# Nanobody mutations against the ribonuclease P protein component

The target is the protein component of bacterial ribonuclease P.

Target sequence: MHATKDDIKATSRLTQQAAFDSLRKTKIRWVSKGFALQAMQATTPSEQLGFCIIASKKTAKSAVLRNRMRRRLRAVALEILPHHAKSGMDYMVVARKDAPTLGIEELRRDMVWCLKRLDLLKDVS

Starting nanobody, numbered sequentially rather than by an antibody scheme: QVQLQESGGGLVQPGGSLRLSCAASGFTFSKYWMYWVRQAPEKGLEWVSVILPNGGIKYYADSVKGRFTVSRDNAKNTLYLQMNSLKPEDAAQYYCAKEDWSSKDPDSGVRGQGTQVTVSS

All structures and outcomes here are computed predictions, and none has been measured experimentally.

## Step 1: Tyr59 to Phe

In the nanobody's CDR2, Tyr59 rests against the target's Ile80, Arg108, Arg109 and Val112. Does changing it to Phe leave predicted binding unchanged?

Prediction: No, modelled binding goes up, and this becomes the working design. Phe59 keeps these contacts except Ile80, while binder Pro106 loses touch with target Arg109. The hydroxyl may be awkward to bury here, though the contacts alone do not explain the gain.

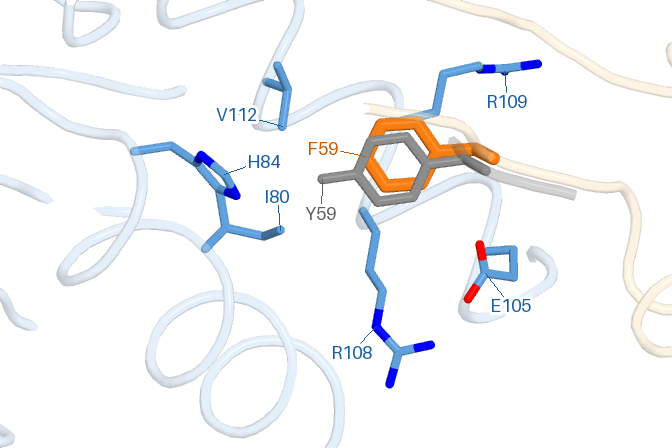
Tyr59 (gray) to Phe (orange), with target residues in blue, including Ile80, Arg108, Arg109 and Val112. In every panel, a dashed line is a polar contact in that particular model; the discussion ignores those that don't recur across predictions.

## Step 2: Leu52 to Met and Phe59 to Tyr

In CDR2, Leu52 grazes target Val112 and Leu121, while Phe59 lies against target Arg108, Arg109 and Val112. Which is expected to bind more strongly, the variant with Met52 and Tyr59 or the working design?

Prediction: The working design, by far. The variant has no reliable placement on the target. It undoes the favorable mutation of step 1, but the share owed to Met52 is not isolated.

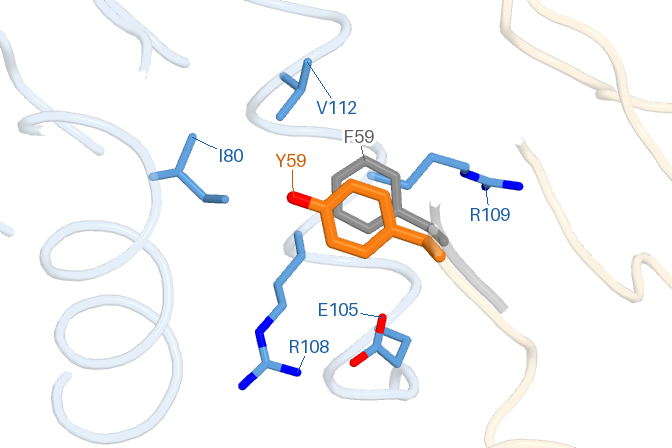
Phe59 to Tyr, beside target Ile80, Arg108, Arg109 and Val112.

## Step 3: Phe59 to Trp

Trp enlarges the binder ring that meets target Arg108, Arg109 and Val112. Is this variant a weaker or stronger partner in the model?

Prediction: Much weaker, it appears, so Phe59 stays. No convincing bound arrangement emerges, perhaps because the double ring is too bulky for the space beside this target helix.

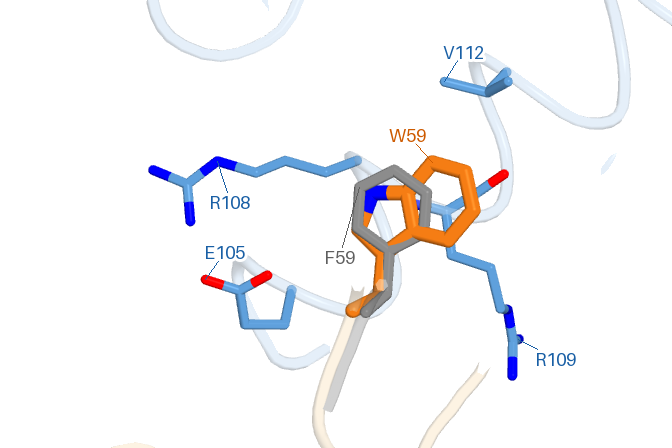
Phe59 to Trp, with target Glu105, Arg108, Arg109 and Val112.

## Step 4: Trp33 to Gln

Trp33 in CDR1 sits against the target's Val112, Trp113 and Lys116. Does Gln here improve predicted recognition of the target?

Prediction: No, recognition worsens sharply, and Trp33 is kept. The model cannot place the variant with confidence. A small polar amide probably cannot replace a broad ring covering nonpolar side chains and the hydrocarbon stem of a lysine.

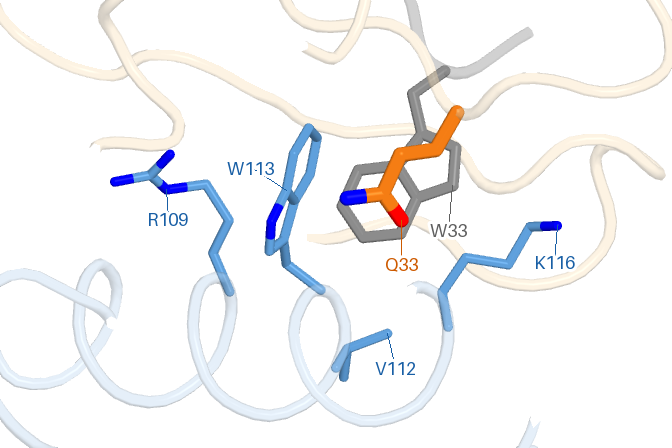
Trp33 to Gln, near target Val112, Trp113 and Lys116.

## Step 5: Ile57 to Phe and Phe59 to Ile

These CDR2 residues trade side chains: Ile57 touches target His84, and Phe59 touches target Arg108, Arg109 and Val112. Does the exchange leave modelled binding unchanged?

Prediction: No, computed binding falls steeply, and neither mutation is retained. The complex is too uncertain to read contacts from. Composition is unchanged, which suggests that the location of each shape matters, although either mutation could be responsible.

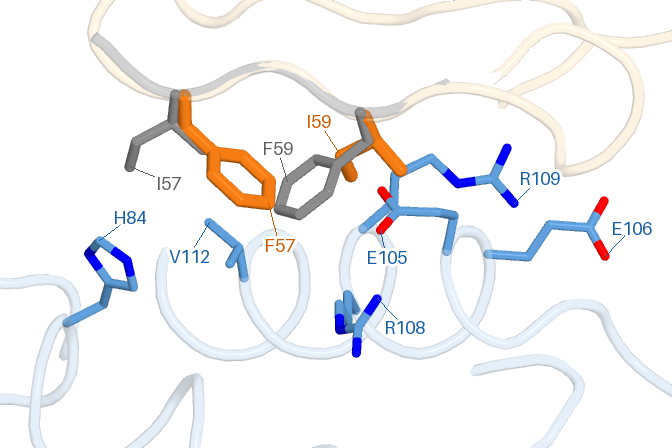
Ile57 to Phe and Phe59 to Ile, overlaid on the earlier design's pose near target His84, Arg108, Arg109 and Val112.

## Step 6: Leu52 to Phe and Phe59 to Tyr

Binder Leu52, which only brushes target Val112 and Leu121, becomes aromatic, and Phe59 gains a hydroxyl beside target Arg108, Arg109 and Val112. How does this pair rank against the working design?

Prediction: The working design is expected to bind far more strongly and stays. The variant finds no dependable binding position. Phe52 may crowd its surroundings, but its effect cannot be separated from that of Tyr59.

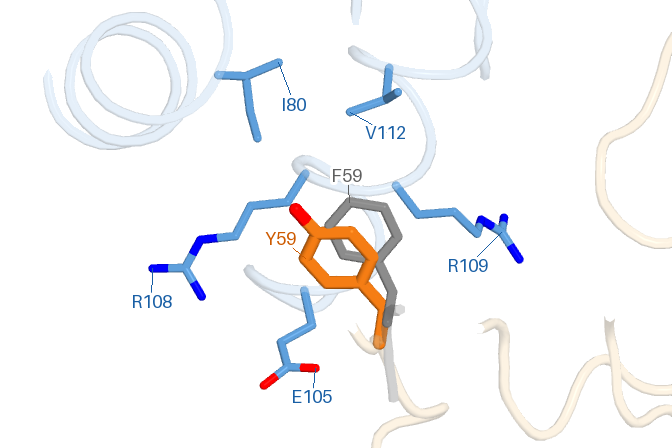
Phe59 to Tyr, among target Ile80, Glu105, Arg108, Arg109 and Val112.

## Step 7: Asn54 to Tyr

Asn54 in CDR2 makes only glancing contact with target Val124. Is the Tyr variant predicted to be a weaker or stronger partner?

Prediction: Far weaker, it appears, so Asn54 remains. The model settles on no clear complex. A large ring might disturb the loop in this version of the binder, but so slight an original contact does not explain the loss.

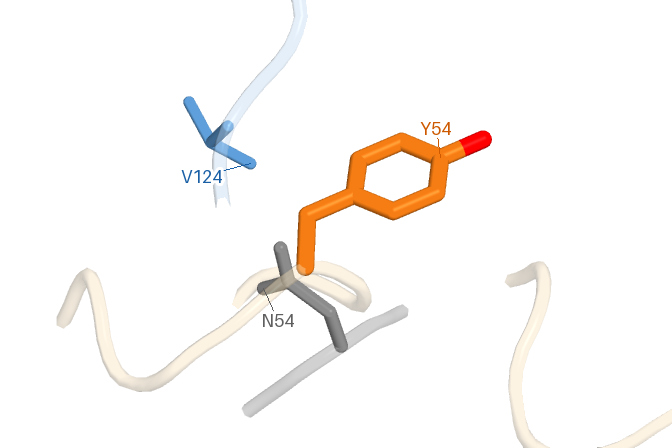
Asn54 to Tyr, next to target Val124.

## Step 8: Phe59 to Asp

An acid replaces the binder ring lying against target Arg108, Arg109 and Val112. Does it confer better recognition in the model?

Prediction: No, recognition is much worse, and the mutation is dropped. No trustworthy placement results. Although the arginines might seem to invite a negative charge, the ring probably uses their stems and flat faces, which a short carboxylate covers poorly.

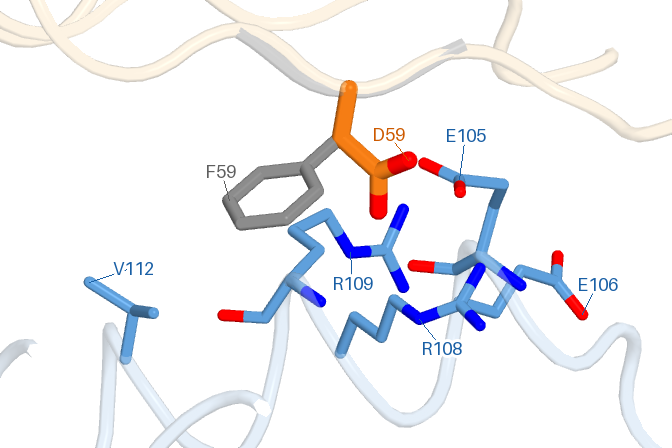
Phe59 to Asp, superimposed on the earlier design's pose beside target Glu105, Arg108, Arg109 and Val112.

## Step 9: Phe59 to Thr

Thr puts a small, branched, uncharged side chain where binder Phe59 meets target Arg108, Arg109 and Val112. Does computed binding stay the same?

Prediction: No, it drops greatly, and Phe59 is retained. The bound arrangement is uncertain. Since Thr adds no charge, losing the ring's surface is a likely cause.

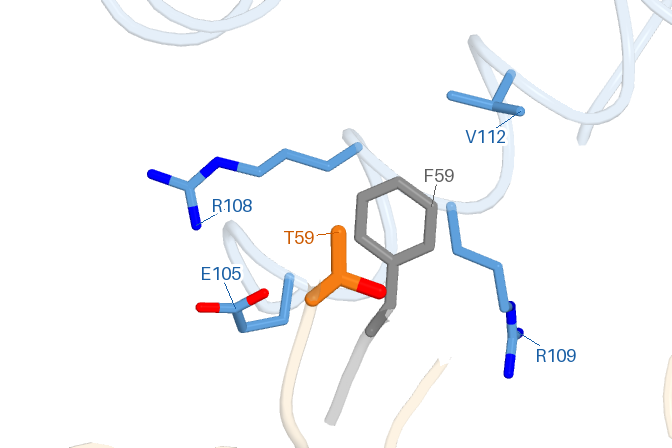
Phe59 to Thr, facing target Glu105, Arg108, Arg109 and Val112.

## Step 10: Asn54 to Phe

Binder Asn54, just within reach of target Val124, becomes a nonpolar ring. Which has the stronger predicted binding, this variant or the working design?

Prediction: The working design, which therefore stays. Phe54 leans on Ser125, the target's last residue. That small, polar neighbor may offer too little to repay placing a hydrophobic ring there.

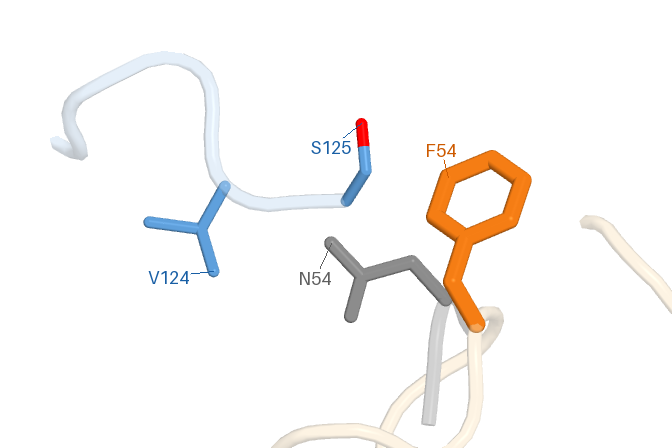
Asn54 to Phe, with target Val124 and Ser125.

## Step 11: Lys104 to Pro

In the working design, Lys104 of CDR3 has no consistent contact with the target. Is the Pro variant a weaker or stronger partner in the model?

Prediction: Stronger, it appears, and Pro104 joins Phe59 in the working design. The proline rests on target Trp113, and framework Trp47 picks up contact with target Glu105. Proline rings often sit well on aromatic faces, and the restricted backbone may also steady the loop.

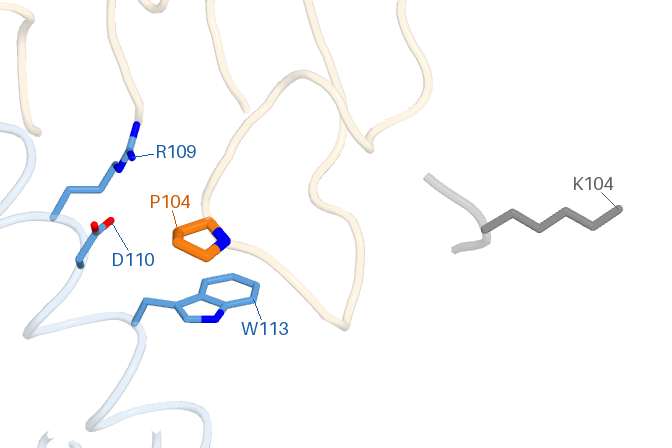
Lys104 to Pro, with the old binder laid onto the new pose near target Arg109, Asp110 and Trp113.

## Step 12: Phe59 to Glu

Binder Phe59 now touches target Ile80 as well as Arg108, Arg109 and Val112. Does Glu, which reaches farther than Asp, improve predicted recognition?

Prediction: No, recognition deteriorates greatly, so Phe59 stays. The model offers no credible complex. Extra reach apparently does not make up for putting a charge where a ring covers nonpolar surface.

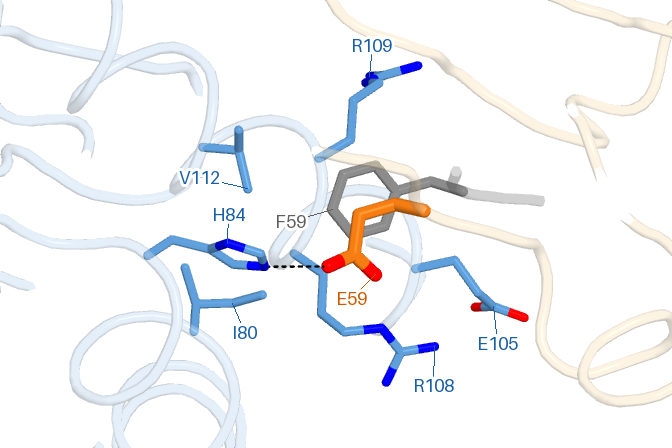
Phe59 to Glu, amid target Ile80, Arg108, Arg109 and Val112.

## Step 13: Asn54 to Tyr

With Pro104 present, binder Asn54 lies against target Val124 and hydrogen-bonds to its backbone. Does Tyr leave predicted binding unchanged in this setting?

Prediction: Yes, it is about the same, and the working design keeps Asn54. Tyr54 still contacts Val124 but lacks the hydrogen bond, so ring packing may offset that loss. The contrast with step 7 could reflect the changed background or uncertainty in the modelling; the contacts do not settle it.

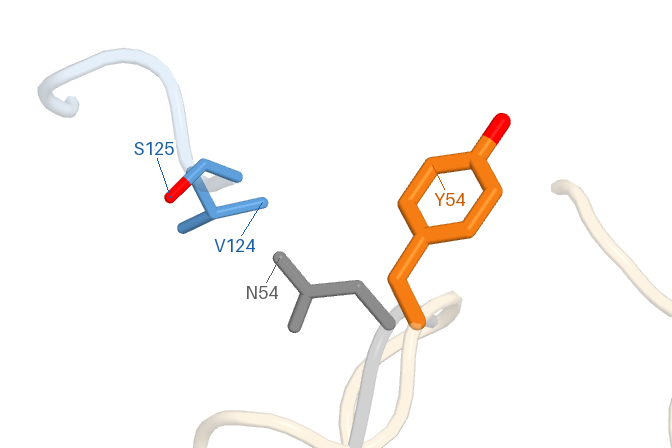
Asn54 to Tyr, alongside target Val124 and Ser125.

## Step 14: Asn54 to His and Ser102 to Arg

Binder Asn54 touches target Val124 and bonds to its backbone, while Ser102 in CDR3 skims target Trp113. Which is expected to bind more strongly, the double mutant or the working design?

Prediction: The variant appears stronger, and both mutations enter the working design. His54 stays against Val124 without the hydrogen bond, and Arg102 still only skims Trp113. These contacts do not explain the gain, and neither mutation can be credited alone.

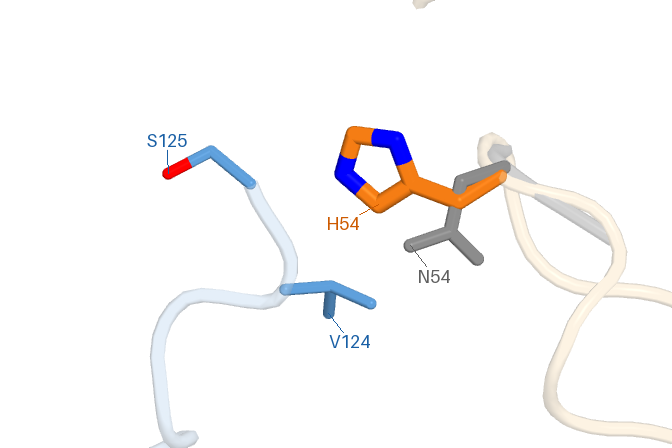
Asn54 to His, beside target Val124 and Ser125.

## Step 15: Phe59 to Tyr

This mutation alone restores the starting residue where binder Phe59 meets target Ile80, Arg108, Arg109 and Val112. Is the variant a weaker or stronger predicted partner?

Prediction: Weaker, it appears, so Phe59 is kept. Tyr59 loses Ile80 and holds the other contacts. As in step 1, the hydroxyl seems unwelcome. Ile80 is unlikely to be the whole reason, because Phe is favored in that step despite losing the same contact.

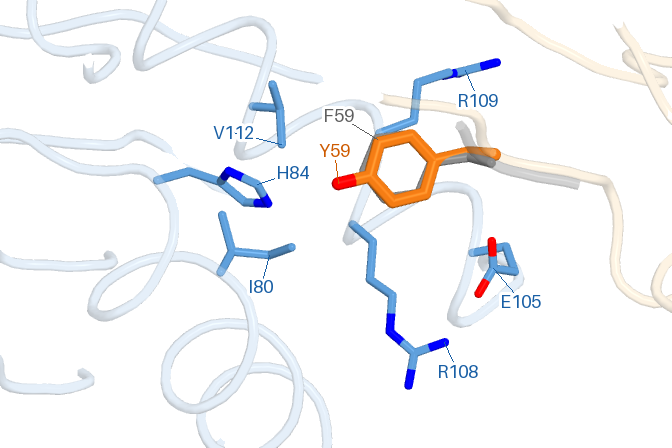
Phe59 to Tyr, near target Ile80, His84, Arg108, Arg109 and Val112.

## Step 16: Trp33 to Glu and Glu99 to Pro

Binder Trp33 covers target Val112, Trp113 and Lys116. Glu99 in CDR3 touches the same Trp113 and forms a salt bridge with Lys116. Do the two mutations improve modelled recognition?

Prediction: No, recognition is far worse, and neither is adopted. The variant cannot be placed reliably. Removing both the ring and the existing salt bridge probably dismantles this patch, and Pro99 may also distort the loop.

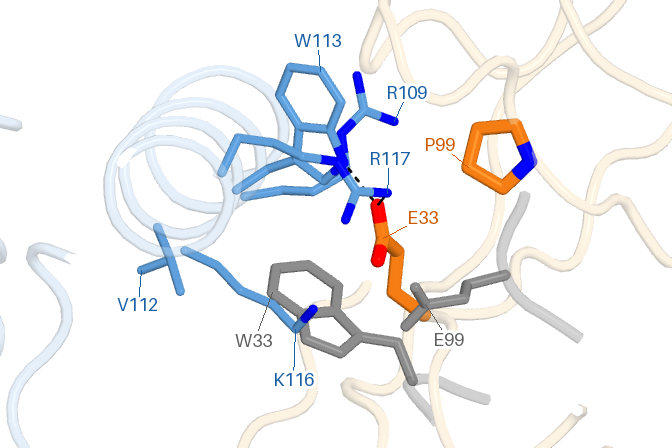
Trp33 to Glu and Glu99 to Pro, with target Val112, Trp113, Lys116 and Arg117.

## The resulting design

The best design of the series carries Asn54 to His, Tyr59 to Phe, Ser102 to Arg and Lys104 to Pro. It ranks far above the starting nanobody in predicted binding, and its interface is modelled with moderate confidence.

Final sequence: QVQLQESGGGLVQPGGSLRLSCAASGFTFSKYWMYWVRQAPEKGLEWVSVILPHGGIKFYADSVKGRFTVSRDNAKNTLYLQMNSLKPEDAAQYYCAKEDWRSPDPDSGVRGQGTQVTVSS

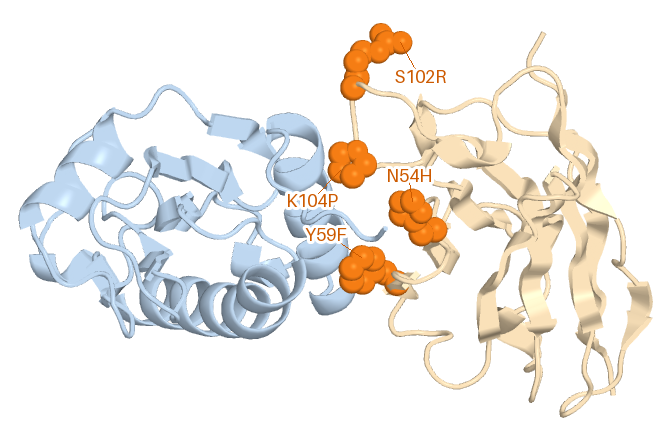
The whole final complex, with the target pale blue, the binder pale orange and the side chains that differ from the start as orange spheres.

## What this target wants from a binder

The predictions favor covering the target helix that bears Arg108, Arg109, Val112, Trp113 and Lys116 with well-fitted rings. At binder position 59 they favor Phe over the hydroxylated Tyr, the larger Trp, the smaller Thr and both acids. They also favor Trp at 33 and Pro at 104, each against target Trp113.

Around these rings, the final model pairs binder Glu99 with target Lys116, binder Lys65 with target Glu105, and binder Asp105 with target Lys33. Binder Trp47, Val50 and Ile57 add packing. None of these positions is varied alone, so their importance is inferred from contacts.

Binder His54 and Arg102 are favored as a pair, whereas Phe or Tyr at 54 brings no gain. The predictions argue against trading Trp33 for a smaller polar residue, and against replacing Phe59 with an acid merely because target arginines lie nearby.